# Fitting a minibinder to a helix-turn-helix protein

The surface this binder covers has two parts: a helix bearing lysine, methionine, tyrosine, arginine and histidine, and a neighboring stretch of strands and loop rich in arginine. It belongs to a helix-turn-helix domain-containing protein from Actinomycetes. The binder is a helical miniprotein of 84 residues.

Target sequence: MAPADTPGDRAASVSNATSASQFLTVAEVASLMRVSKMTVYRLVHNGELPAVRVGRSFRVHAKAVHDYLETSYFDAG

Starting binder: SNPSVEEYKEMHKILMKNMKKFKKETGIKTDDDDKLADLFIKWFLKNNPEIAKEYPGQTDYFESLLFSPEDEEDEEFWKKFANQ

Structure prediction before any mutation:
């Protein structure tokens, strides 16, 4: 983890903590990414979007969604 | 209480067979896969009360299986699915 002593590092850490520490439901991920839930499940099942199971439901770390969107891997095709 | 790989595969087969029946019986035609899944899951649980009893309130579980790849023989996929 990078040091959080610089102003830029602190802002990034706060921003990441606000959004990246949050676990999202598949429905929330679909809304954030502007795709169907089916597409989100496909990405999770293919390993393209890391997820964890809570009970029998999937949860996706907000950082994973952010990282996926930065690379623009989504191809509606 | 977590299903085994074999239980996930069996439920997936049941869902696929019932999806075909659902489409035939209702004649539903929609491009909205999420809407189709929502309608199907309601119909499925109504027509299979024993399953509804065993899996109360677990719509996301059925969605995750319903939106899985159709390759029911992919053992590596199902092991990953079960171990997440």
């Amino acid at each position: 983890m990078a040091p959080a002593d610089t102003p830029g590092d602190r802002a990034a850490s706060v921003s990441n903590a606000t959004s990246a520490s949050q676990f999202l439901t598949v429905a929330e991920v679909a809304s954030l990414m502007r795709v169907s839930k089916m597409t989100v499940y496909r990405l999770v099942h293919n390993g393209e979007l890391p997820a964890v199971r809570v009970g029998r439901s999937f949860r996706v770390h907000a950082k994973a969604v952010h990282d996926y969107l930065e690379t623009s891997y989504f191809d509606a095709g | 209480s977590n299903p085994s790989v074999e239980e996930y595969k069996e439920m997936h087969k049941i869902l696929m067979k019932n999806m075909k029946k659902f489409k035939k019986e209702t004649g539903i035609k929609t491009d909205d896969d999420d809407k189709l899944a929502d309608l199907f899951i309601k119909w499925f649980l109504k027509n299979n009360p024993e399953i509804a009893k065993e899996y109360p309130g677990q719509t996301d579980y059925f969605e995750s299986l319903l939106f899985s790849p159709e390759d029911e023989e992919d053992e590596e996929f199902w092991k990953k699915f079960a171990n997440q």

Every effect on binding described here, like every structure, is computed rather than measured. Each step compares a mutation with the parent, meaning the best design so far, and the mutation is carried forward only if it ranks better.

## Step 1: Q58D

The binder's Q58 sits in a loop and rests against target R56. What impact does Q58D have on binding strength?

Result: Predicted strength is essentially unaffected, so the parent stays. The aspartate forms a salt bridge with R56, but an ion pair may gain little over leaving both charges in water.

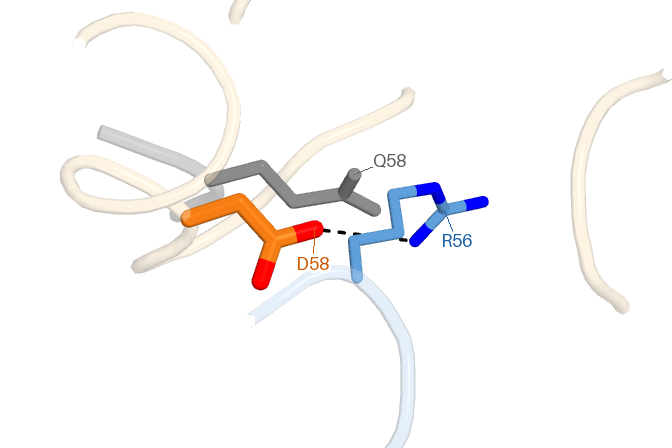
Q58D beside target R56, with the old side chain in gray, the new one in orange and the target in blue. Dashes in these pictures mark polar contacts in a single prediction; the text counts only contacts that most of the models share.

## Step 2: D60M

D60, in binder helix 4, touches S57 on a target strand. What is the effect of D60M on binding?

Result: Negative, by prediction. The variant has no reliably modelled position on the target. Losing a negative charge beside these arginine-rich strands is a plausible cause.

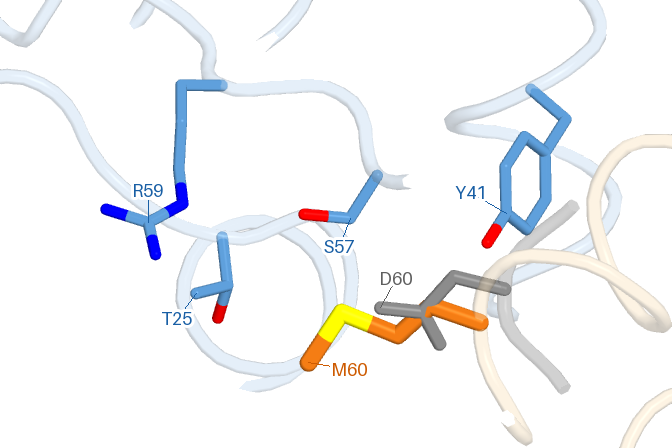
D60M with target T25, Y41, S57 and R59.

## Step 3: F77Q

In binder helix 5, F77 lies against target H45. Does F77Q sacrifice binding strength?

Result: No, computed strength is preserved, and the parent is unchanged. Glutamine stays against H45 and hydrogen bonds to it. Binder P69 also meets H45, while the backbone of binder S64 loses its bond to that histidine. These changes may roughly cancel.

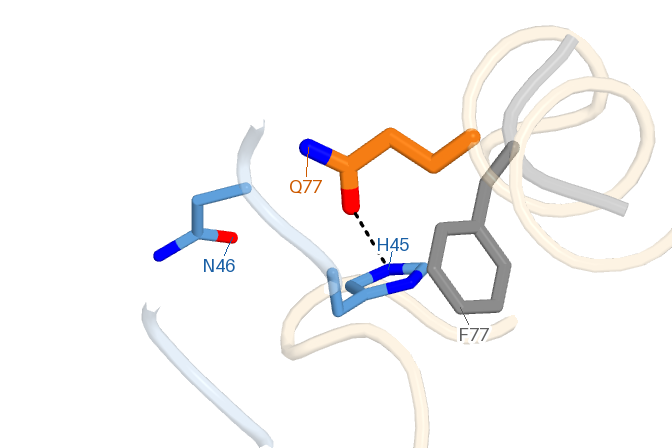
F77Q near target H45 and N46.

## Step 4: D34V

D34, in binder helix 2, touches target S36 and K37 and hydrogen bonds to the backbone of K37 and M38. If we introduce D34V, should we expect the binder to improve?

Result: No, expect a decline. No dependable bound arrangement emerges. Aspartate probably caps the exposed backbone NH groups at the start of the target helix, which valine's hydrocarbon side chain cannot do.

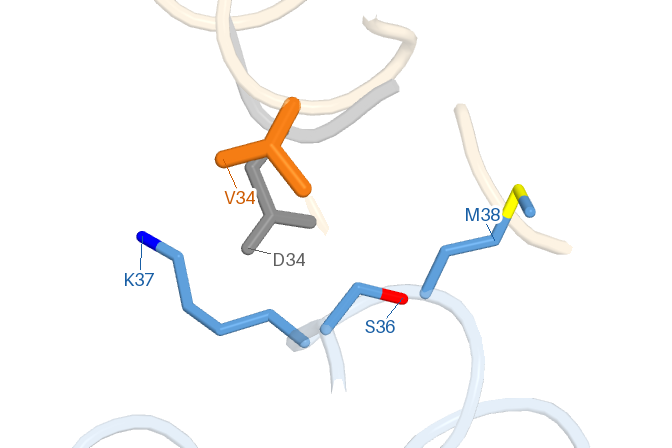
D34V with target S36, K37 and M38.

## Step 5: E63S

From binder helix 4, E63 lies against target K37 and Y41, making a salt bridge to the lysine and a hydrogen bond to the tyrosine. Does E63S raise, lower or preserve binding?

Result: It lowers predicted binding. The binder's placement becomes uncertain. Serine is uncharged and likely too short to reach either partner.

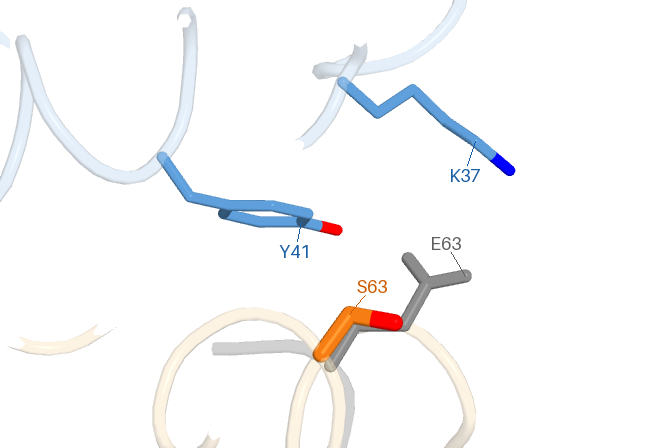
E63S beside target K37 and Y41.

## Step 6: E63F

E63F puts an aromatic ring in place of the same glutamate, the partner of target K37 and Y41. Which binds more tightly, the variant or the parent?

Result: The parent is predicted to. The variant yields no trustworthy complex, suggesting that bulk cannot stand in for the salt bridge and hydrogen bond.

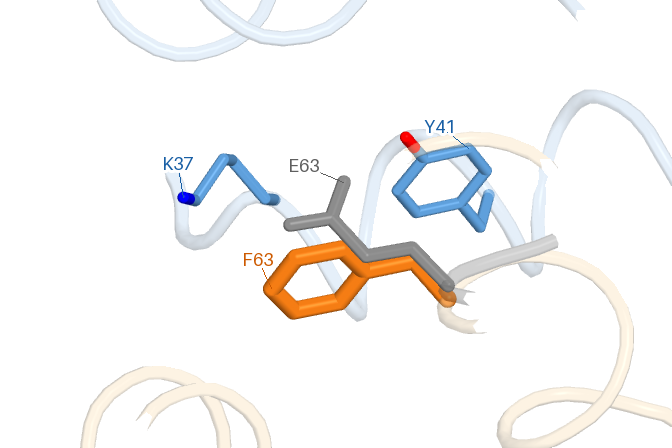
E63F beside target K37 and Y41.

## Step 7: E63V

Valine offers a small, branched alternative to the glutamate that links target K37 and Y41. How does E63V affect binding strength?

Result: Computed strength decreases. The docking is again unresolved. With polar, aromatic and aliphatic replacements all falling short, glutamate's charge and reach look like the important features.

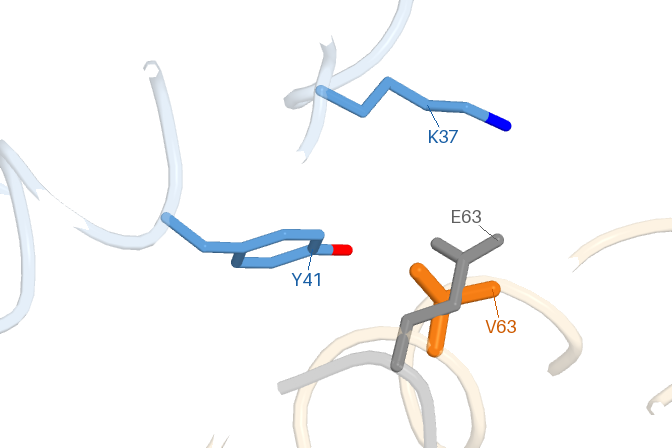
E63V beside target K37 and Y41.

## Step 8: Y61R

Y61, also in binder helix 4, leans on R56 in the target's loop. In brief, what does Y61R do to binding?

Result: The predicted effect is strongly negative. There is no reliable complex to inspect. An aromatic ring makes a good resting surface for arginine, whereas another arginine would probably repel it.

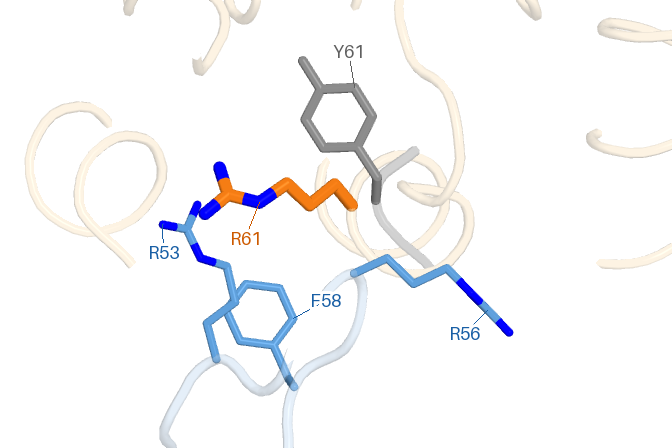
Y61R with target R53, R56 and F58.

## Step 9: D60E

D60E lengthens the binder's acidic side chain next to target S57 by one carbon. Does it sacrifice binding strength?

Result: No, predicted strength improves, and this variant becomes the parent. Glutamate keeps touching S57, hydrogen bonds to it and forms a salt bridge with target R59. Since the similarly long methionine fares worse, the benefit seems to come from carrying the charge farther out.

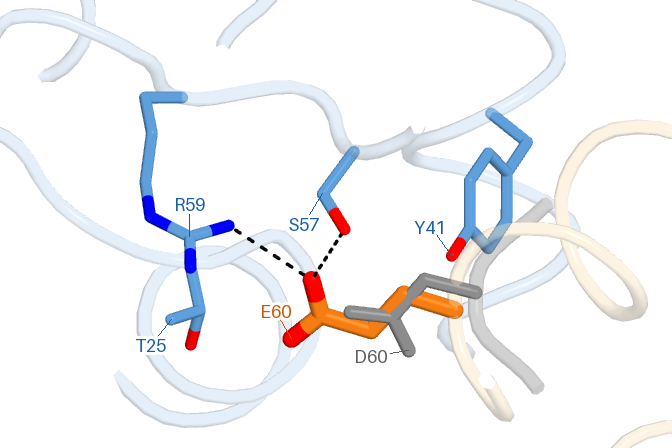
D60E with target T25, Y41, S57 and R59.

## Step 10: K80R

K80, in binder helix 5, has no consistent contact with the target. Should we expect K80R to improve the binder?

Result: No, expect no meaningful change, so lysine stays. Arginine hydrogen bonds to the backbone of target H45, while binder Q58 loses its contact with target R56. The gain may be offset, or simply worth little.

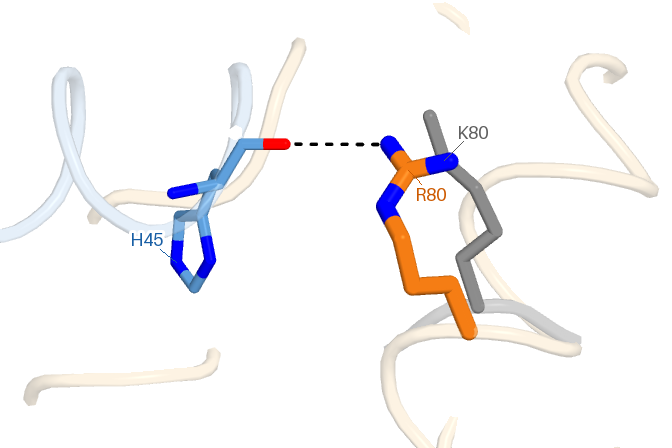
K80R near target H45.

## Step 11: F67A

The ring of F67, in binder helix 4, sits against target M38 and Y41. Does F67A raise, lower or preserve binding?

Result: It raises modelled binding, and the parent is now D60E/F67A. Alanine still touches Y41. Elsewhere, binder Y8 gains a hydrogen bond to target R53, and binder D33 gains one to target S36 plus a salt bridge to target R42. Binder Q58 and E63 lose close packing with target R56 and K37 respectively, though the E63 salt bridge survives. Removing the ring may let the proteins settle together more comfortably.

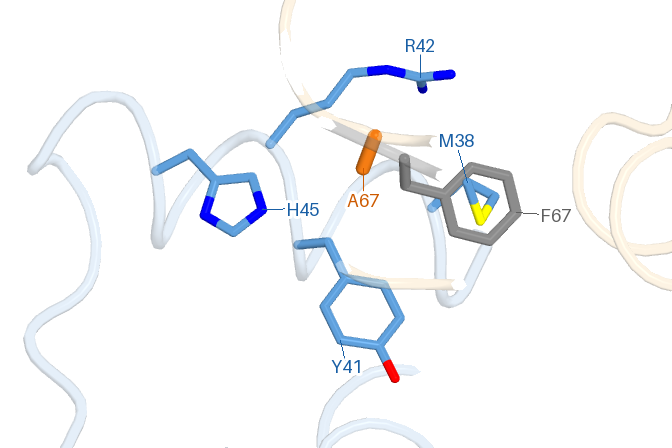
F67A with target M38, Y41, R42 and H45.

## Step 12: Y8D

Y8, in binder helix 1, lies along target R53 and hydrogen bonds to it. Which binds more tightly, the Y8D variant or the parent?

Result: The parent, by a wide predicted margin. The variant cannot be placed with confidence. Aspartate has a suitable charge for arginine but probably lacks the reach and flat surface that tyrosine provides.

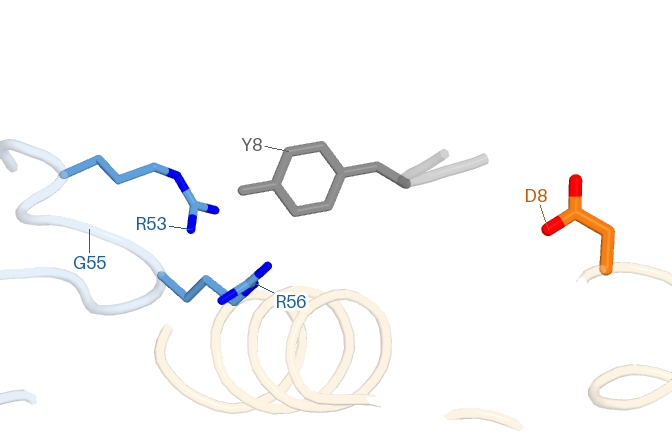
Y8D, laid onto the parent's pose, with target R53, G55 and R56.

## Step 13: A67V

The binder's A67 presents just a methyl group to target Y41. What impact does A67V have on binding strength?

Result: Predicted strength is about the same, and alanine stays. Valine contacts target R42 and H45 instead. Binder F81 gains contact with target F58, while binder Y8 loses its hydrogen bond to target R53. The site appears to accept either small side chain more readily than phenylalanine.

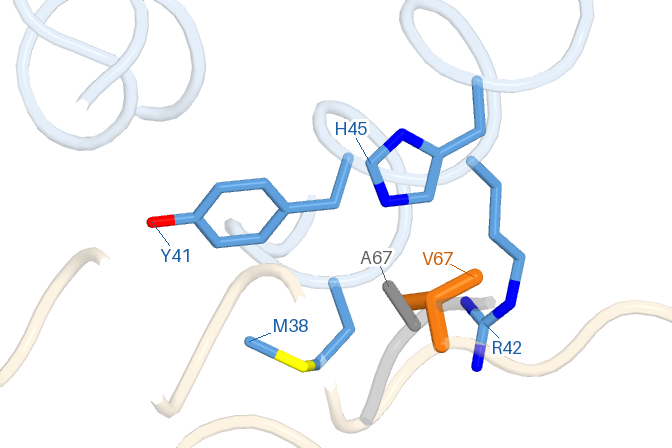
A67V with target M38, Y41, R42 and H45.

## Step 14: N2F

N2, in the binder's opening loop, only grazes target G55. What is the effect of N2F?

Result: Neutral, as computed, and the mutation is not kept. Phenylalanine finds no lasting partner on the target, perhaps because the chain end is too mobile to hold it in place.

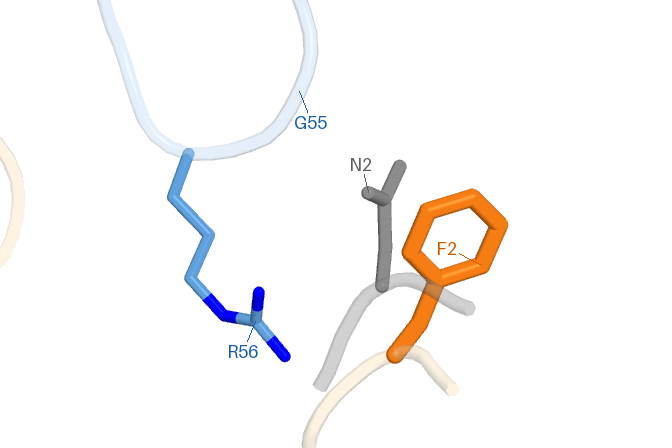
N2F near target G55 and R56.

## Step 15: S64M

S64, in binder helix 4, nestles against target Y41 and F58, and its backbone hydrogen bonds to target H45. Does S64M sacrifice binding strength?

Result: Yes, predicted strength is lost. Methionine still touches both aromatic rings, binder N2 meets and hydrogen bonds to target R53, and binder Q58 returns to target R56. These contacts do not explain the decline, though crowding by the larger side chain is possible.

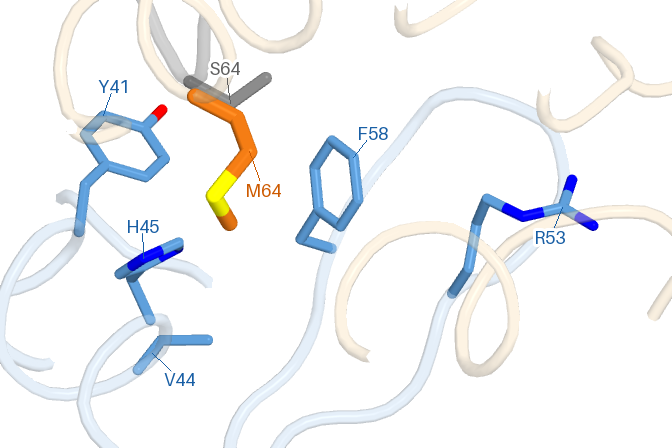
S64M with target Y41, V44, H45, R53 and F58.

## Step 16: Q58D

In the current parent, loop residue Q58 only brushes target R56. If we introduce Q58D here, should we expect an improvement?

Result: No, expect no meaningful change, so glutamine stays. Aspartate settles against R56 and forms a salt bridge. As in step 1, the cost of shedding water may cancel the attraction.

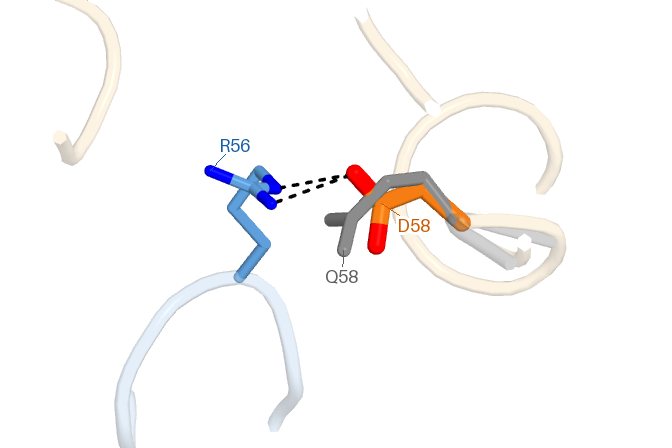
Q58D beside target R56.

## Step 17: E63I

Binder E63 now touches target M38 and Y41, retaining its hydrogen bond to Y41 and salt bridge to target K37. Does E63I raise, lower or preserve binding?

Result: It lowers predicted binding sharply. Isoleucine keeps only the packing against Y41. Binder Q58 and A67 pick up target R56 and M38 respectively, and the backbone of binder A82 hydrogen bonds to target R53. These additions apparently cannot replace glutamate's polar interactions.

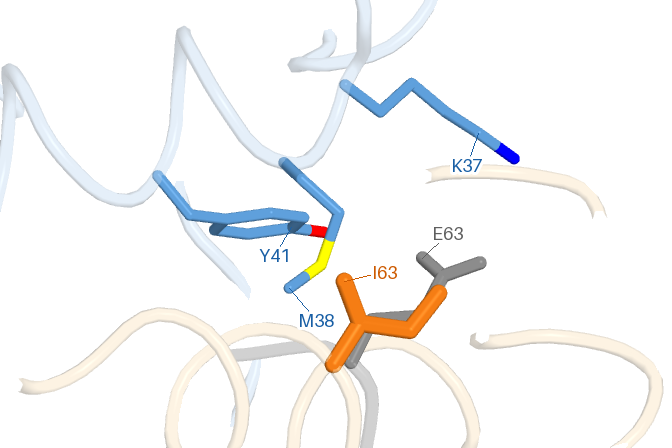
E63I with target K37, M38 and Y41.

## Step 18: A37Y

A37, in binder helix 2, rests against target M38. Which binds more tightly, the A37Y variant or the parent?

Result: The parent does, in the prediction. Tyrosine still meets M38, but binder D33 loses its hydrogen bond to target S36. The large ring may nudge helix 2 out of position.

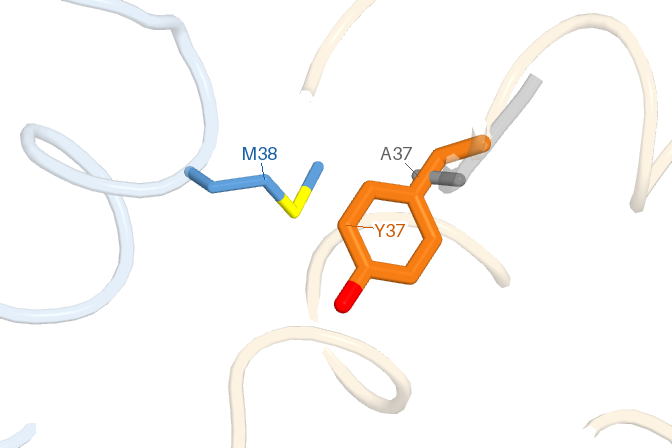
A37Y beside target M38.

## Step 19: S68I

S68, in the loop after binder helix 4, makes only glancing contact with target H45. How does S68I affect binding strength?

Result: Predicted strength increases, and the mutation is kept. Isoleucine also scarcely reaches H45, while binder F81 gains contact with target F58. Its own contacts do not explain the gain; it might help position helix 5.

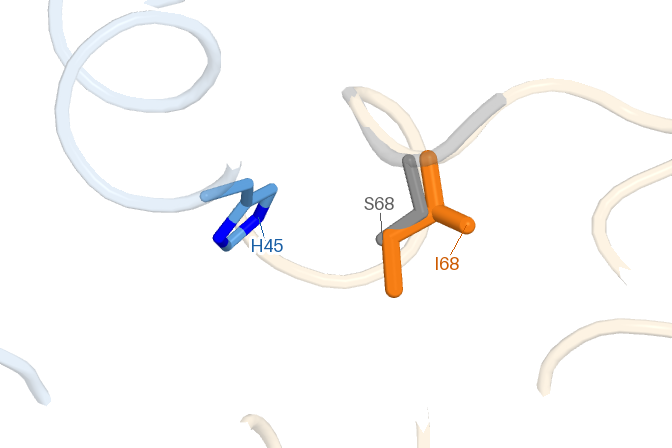
S68I near target H45.

## The best design

D60E/F67A/S68I is the best design overall, ranking far above the starting binder in the predictions.

Final sequence: SNPSVEEYKEMHKILMKNMKKFKKETGIKTDDDDKLADLFIKWFLKNNPEIAKEYPGQTEYFESLLAIPEDEEDEEFWKKFANQ

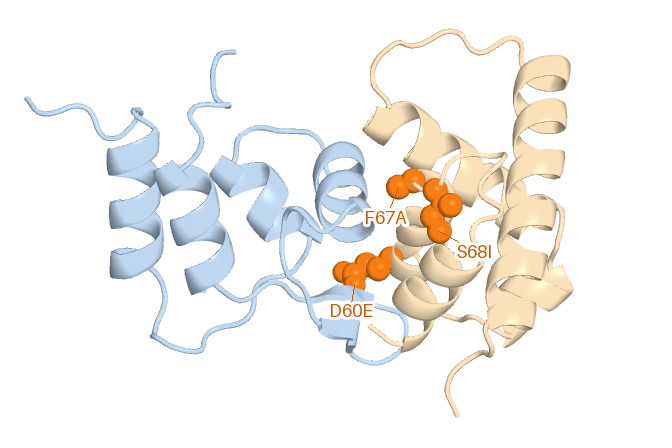
The final complex, with the target in pale blue, the binder in pale orange and the side chains that differ from the start as orange spheres.

## What this target wants from a binder

The predictions favor well-placed acidic side chains. Along the target helix, binder D34 caps the backbone at target K37 and M38, binder E63 links target K37 and Y41, and binder D33 engages target S36 and R42. At binder position 60, glutamate is preferred, probably because it reaches target R59. An added salt bridge is no guarantee, however, as the neutral Q58D shows.

Beside target R53 and R56, the predictions favor the binder's tyrosines, Y8 and Y61, far above the charged replacements tried. Binder F81 adds an aromatic surface against target H45, R53 and F58, although no mutation tests it.

Small side chains are favored where the binder's helices face the target helix: alanine at binder position 37, serine at 64, and alanine or valine at 67. Isoleucine is preferred to serine at 68, possibly for an indirect reason, while positions 2, 77 and 80 tolerate the changes tried.

The changes to avoid, by these predictions, are removing the binder's acids at 34, 60 or 63, trading its tyrosines at 8 or 61 for charged residues, and placing bulky side chains at 37, 64 or 67.